Changing a minibinder against a HicB family protein

The starting design is a 74-residue minibinder that lays its first and third helices against a HicB family protein from Schleiferilactobacillus harbinensis.

Starting design: SLEEEVIEAFRNFRPDREDEYEEGREEGEEWMDEVIEEAEEEGEDEETIEEAEILKRVMLFNMDRYKEYLRRNQ

Target: MSDKFIAYPAIFHPTHDARDLYLVKFPDLLHTFTEGYGLADAYLMASDVLAEMNYNQKDLPEPSNPKTFKLENEDFTAVVSANLSAKKRQLRRHVRKNVTIPADLATWAEDADINLSAALAEALAAKHKKMKS

The binder's first helix meets a target strand at F33 and E35. Its third helix runs from the target's H31 loop, past that strand, to a helical face where M45, V49 and M53 lie among the acidic D41, D48 and E52. All structures and binding effects here are computed, not measured. Each round changes the working design, the best one so far.

Q: Is predicted binding better after L55A/R65F, or not?

A: No, it's far worse. Binder L55 touches target H31, while R65 rests on target M45 and pairs with D48. The variant has no reliable placement, and neither change can be blamed alone.

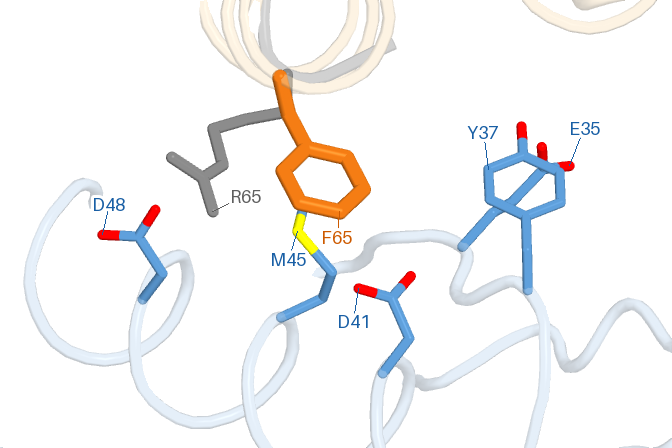
R65F overlaid on the earlier pose near target M45 and D48, with the old side chain gray, the new orange and the target's residues blue. Throughout, dashed lines are the polar contacts of just the one model drawn; the text goes by what most predictions agree on, which may be fewer bonds.

Q: What would you expect from E3N/V58E?

A: Expect much weaker binding. Binder E3 contacts target K25, H31 and F33, and V58 nestles against target F33 and M53. The variant's placement is uncertain, but a charge in that greasy patch is plausibly costly.

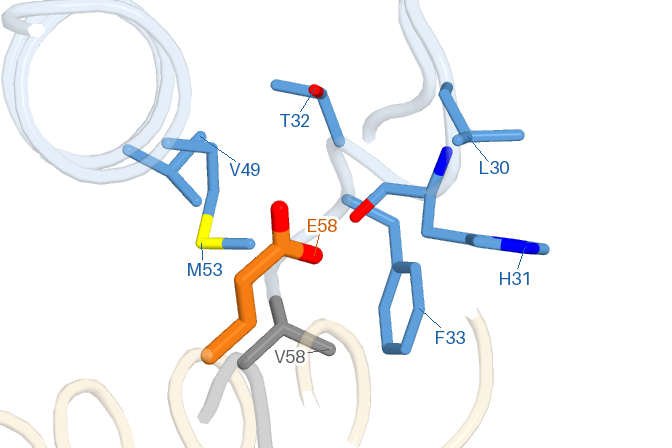
V58E overlaid on the earlier pose, near target F33 and M53.

Q: What is the expected effect of Y69F?

A: About none, so the working design stays. Either ring lies against target Y37, suggesting that the hydroxyl adds little.

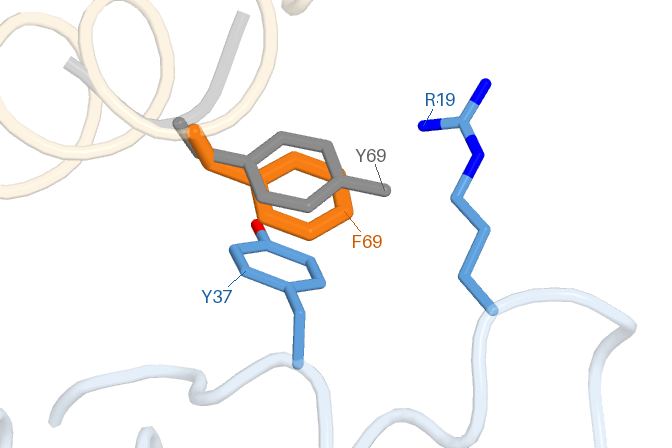
Y69F with target R19 and Y37.

Q: Does E3L improve predicted binding?

A: No, it's about unchanged, and E3 stays. Leucine still touches target F33 but gives up the salt bridge to K25 and hydrogen bond to H31, so those links seem dispensable.

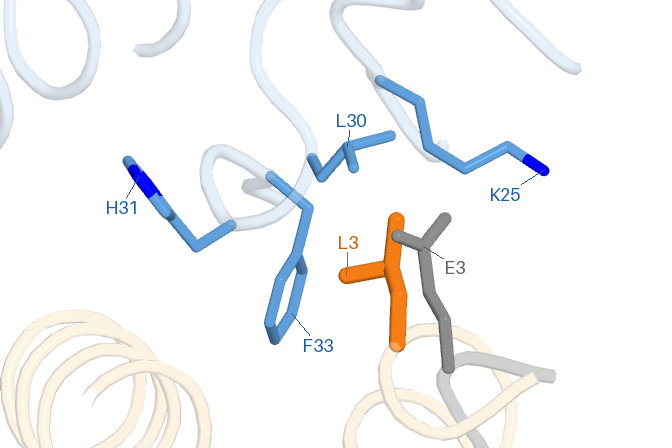
E3L with target K25, H31 and F33.

Q: What should we expect if R14A/R65Y is applied?

A: Probably much weaker binding. The changes remove the charges that pair binder R14, in a loop, with target E35, and binder R65 with target D48. Either loss could matter, and no dependable pose emerges.

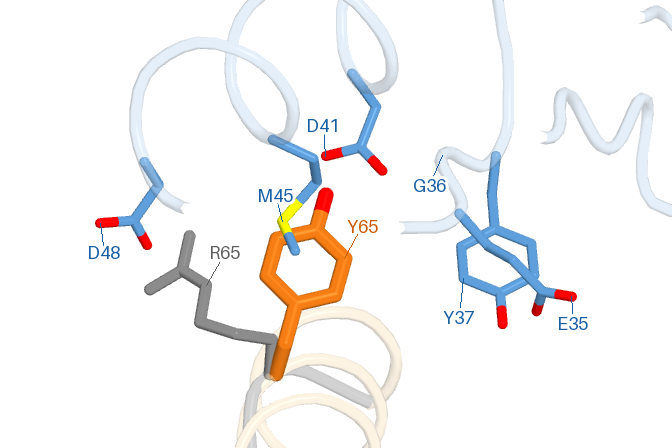
R65Y overlaid on the earlier pose, near target M45 and D48.

Q: In short, how should E51S/Y69R affect binding?

A: It is expected to enhance binding greatly, and both changes enter the working design. Binder S51 keeps the hydrogen bond to target H31, with less packing. Binder R69 lies against target Y37 as tyrosine does, and takes over the salt bridge to target D41 from binder R72. Arginine seems suited to a ring beside an acid, though this round cannot divide the credit.

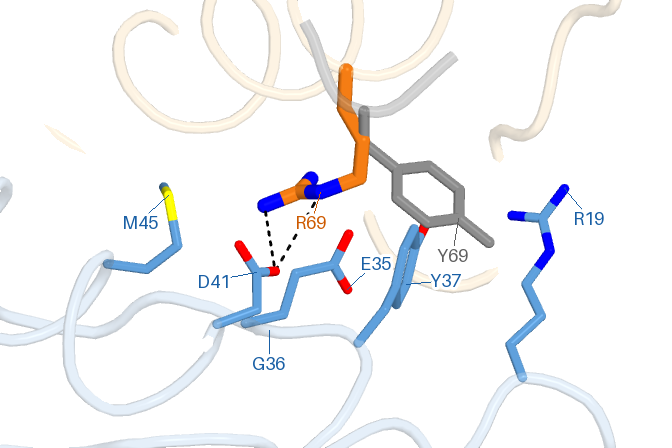
Y69R with target E35, Y37 and D41.

Q: Is modelled binding better after I7L/R65L?

A: No, it's far worse. Binder I7 fits against target L23 and F33, and R65 now pairs with target D48 and E52. Leucine cannot make those salt bridges, but with no trustworthy pose and two changes, the cause stays open.

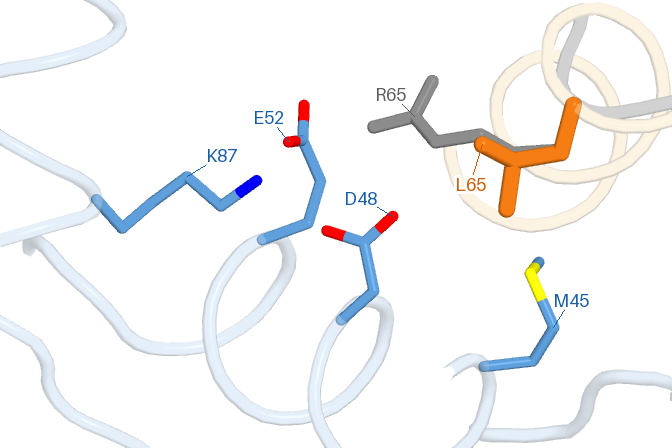
R65L overlaid on the earlier pose, near target D48 and E52.

Q: What would you expect from N62F?

A: Expect much weaker binding. Binder N62, in the third helix, hydrogen-bonds to target T34 and the backbone of F33. Phenylalanine touches target E35 and M45 instead, which apparently cannot repay the lost bonds.

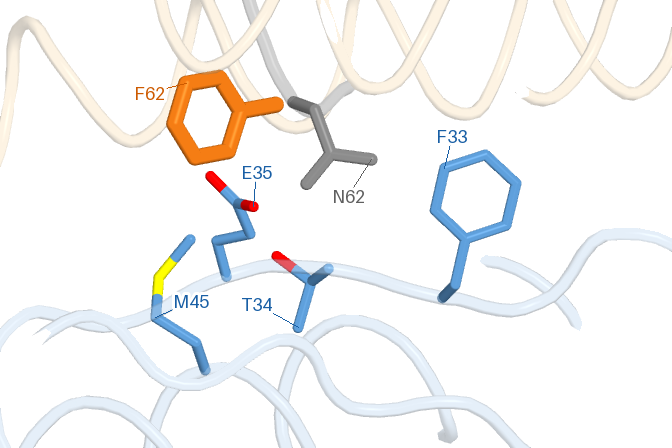
N62F with target F33, T34, E35 and M45.

Q: What is the expected effect of Y66V?

A: It is expected to enhance binding, and it joins the working design. Binder Y66 only grazes target R19 and Y37, and valine makes no lasting contact. The gain may be indirect: binder V6 now reaches target F33, V58 reaches target H31, and R11 pairs with target D17.

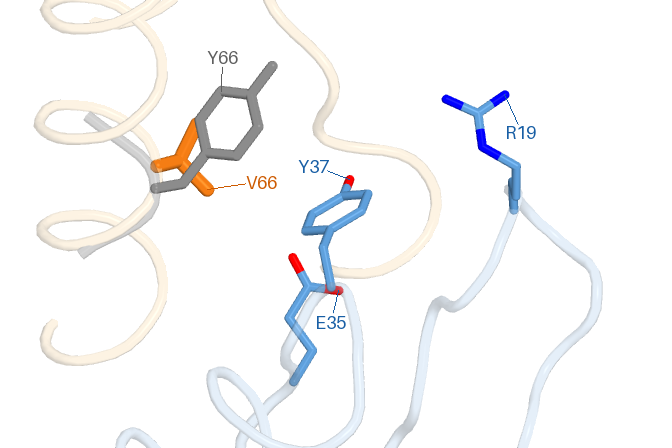
Y66V with target R19 and Y37.

Q: Is predicted binding better after R65Q, or not?

A: No, it's far worse. Glutamine keeps contact with target M45 but loses the salt bridge to D48. This isolates position 65 and suggests that its charge matters, consistent with the paired changes that put phenylalanine, tyrosine or leucine there.

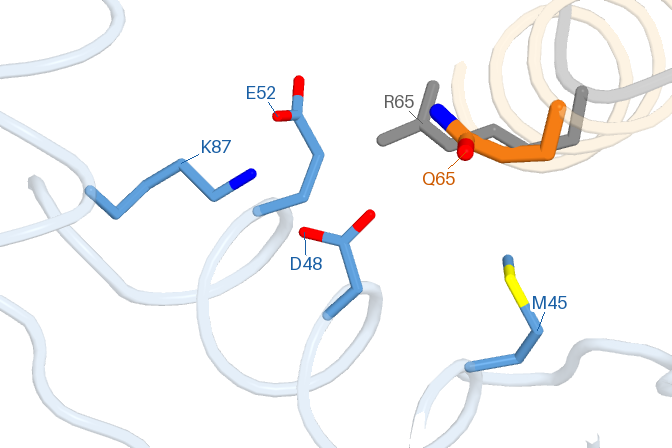
R65Q with target M45 and D48.

Q: What should we expect from F61M?

A: Much weaker binding is likely. Binder F61 spreads across M45, D48, V49 and E52 on the target helix, whereas the variant finds no convincing placement. A slim, flexible methionine probably cannot replace that broad ring.

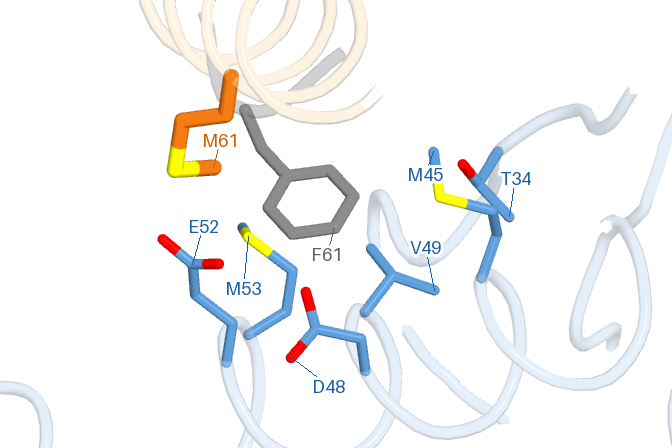
F61M overlaid on the earlier pose, near target M45, V49 and E52.

Q: Briefly, how should F10L/R57N affect binding?

A: It is expected to diminish binding. Binder position 10 shifts from target E35 to F33. Binder R57 hydrogen-bonds to the backbone of target E52 and leans on M53, while the shorter asparagine merely brushes M53. Either change could be responsible.

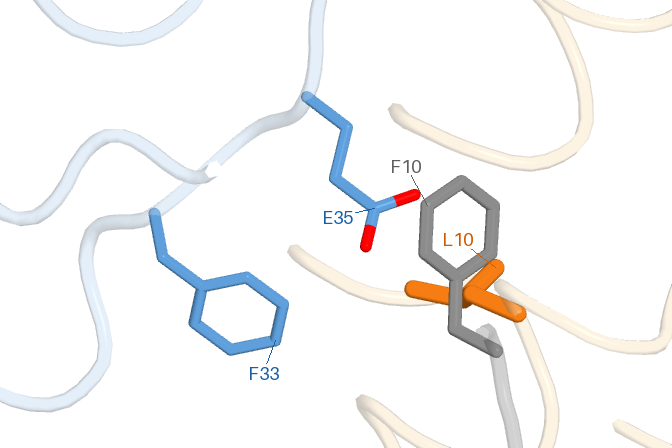
F10L with target F33 and E35.

Q: Does R69Y improve predicted binding?

A: No, it's far worse. Tyrosine still meets target Y37 but loses arginine's salt bridges to target E35 and D41 and its hydrogen bond to the E35 backbone. This lone reversal supports crediting R69 in the earlier paired gain.

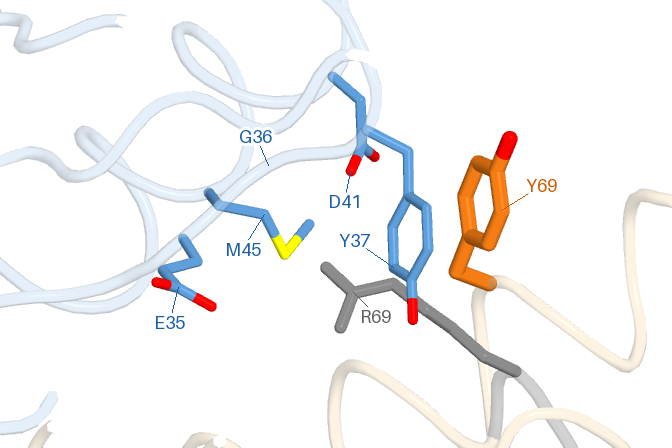
R69Y with target E35, Y37 and D41.

Q: What would you expect from N62F now that the binder carries V66?

A: Again, expect much weaker binding. The ring trades hydrogen bonds with target F33 and T34 for contact with E35 and M45, so the preference for asparagine holds in both backgrounds.

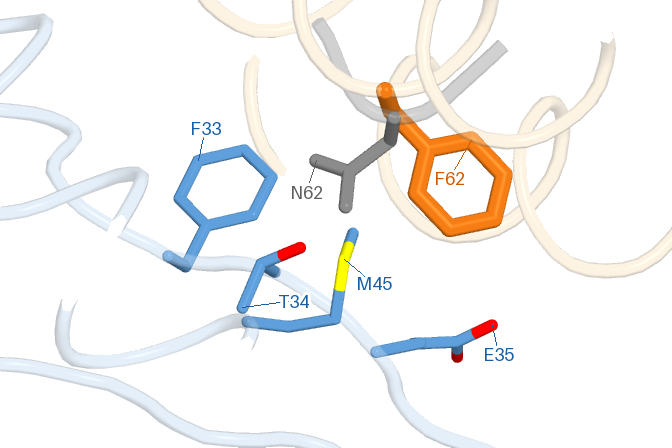
N62F beside target F33, T34, E35 and M45.

Q: What is the expected effect of S51E/N62F?

A: It is expected to diminish binding greatly. Glutamate keeps the hydrogen bond to target H31 and regains packing there, but phenylalanine again forfeits the bonds to the target strand. Since N62F alone does comparable harm, this says little about binder position 51.

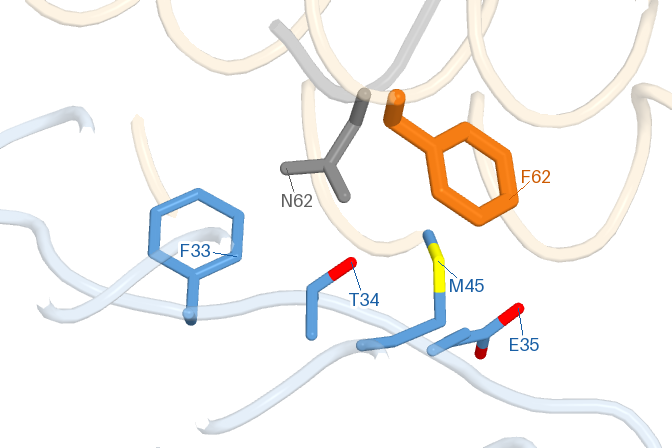
N62F among target F33, T34, E35 and M45.

Q: Is computed binding better after R57W/R65Q?

A: No, it's far worse. Binder R57 links to the backbone of target E52, and R65 to target D48. The variant cannot be placed reliably, and because R65Q is damaging alone, tryptophan's own effect is unknown.

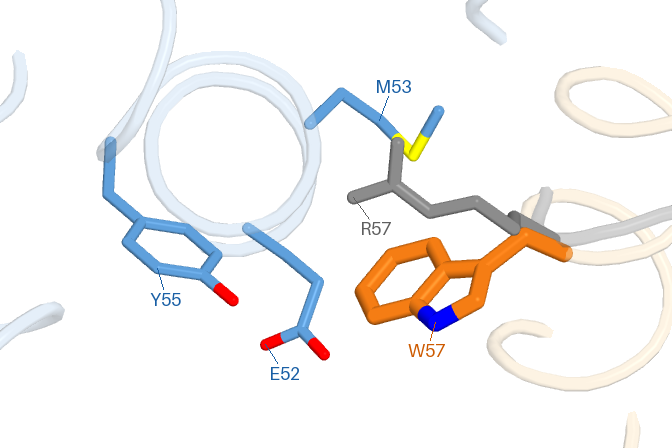
R57W overlaid on the earlier pose, near target E52, M53 and Y55.

Q: What should we expect if R11W is applied?

A: Expect much weaker binding. Binder R11, in the first helix, touches target T15 and pairs with D17. Tryptophan settles against target L23 instead, and binder V6 and V58 lose contacts too. The acidic loop seems better served by a positive charge.

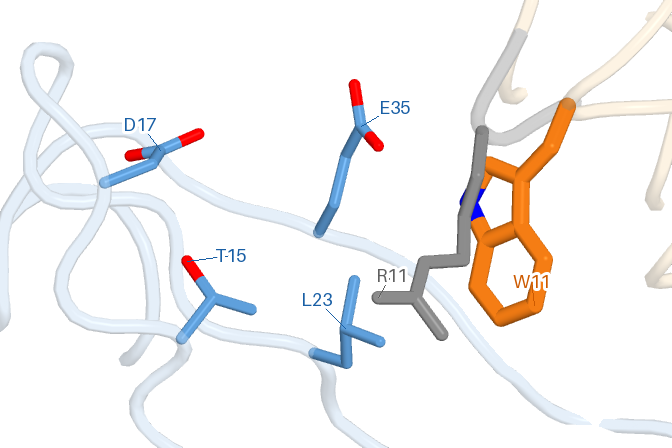
R11W with target T15, D17 and L23.

The best design overall carries E51S/Y66V/Y69R. It is predicted to bind far better than the start, with a confidently modelled interface.

Final design: SLEEEVIEAFRNFRPDREDEYEEGREEGEEWMDEVIEEAEEEGEDEETIESAEILKRVMLFNMDRVKERLRRNQ

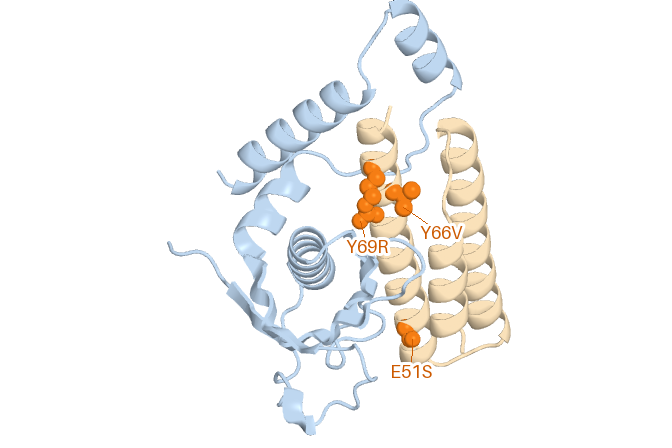
The final complex, with the target pale blue, the binder pale orange and side chains that differ from the start as orange spheres.

The predictions favor a binder whose third helix carries the interface: a broad aromatic ring at 61 against the target helix, asparagine at 62 to hydrogen-bond with target F33 and T34, arginine at 65 for target D48, and arginine at 69 for target E35, Y37 and D41. On the first helix, they favor arginine at 11, facing target D17. A nonpolar residue at 58 and arginine at 57 look useful too, though that evidence comes only from paired changes.

Binder position 3 tolerates leucine, and 66 does better with valine than tyrosine. The predictions argue against removing the charge at 11, 65 or 69, swapping the ring at 61 for methionine, or trading the hydrogen bonds at 62 for hydrophobic bulk.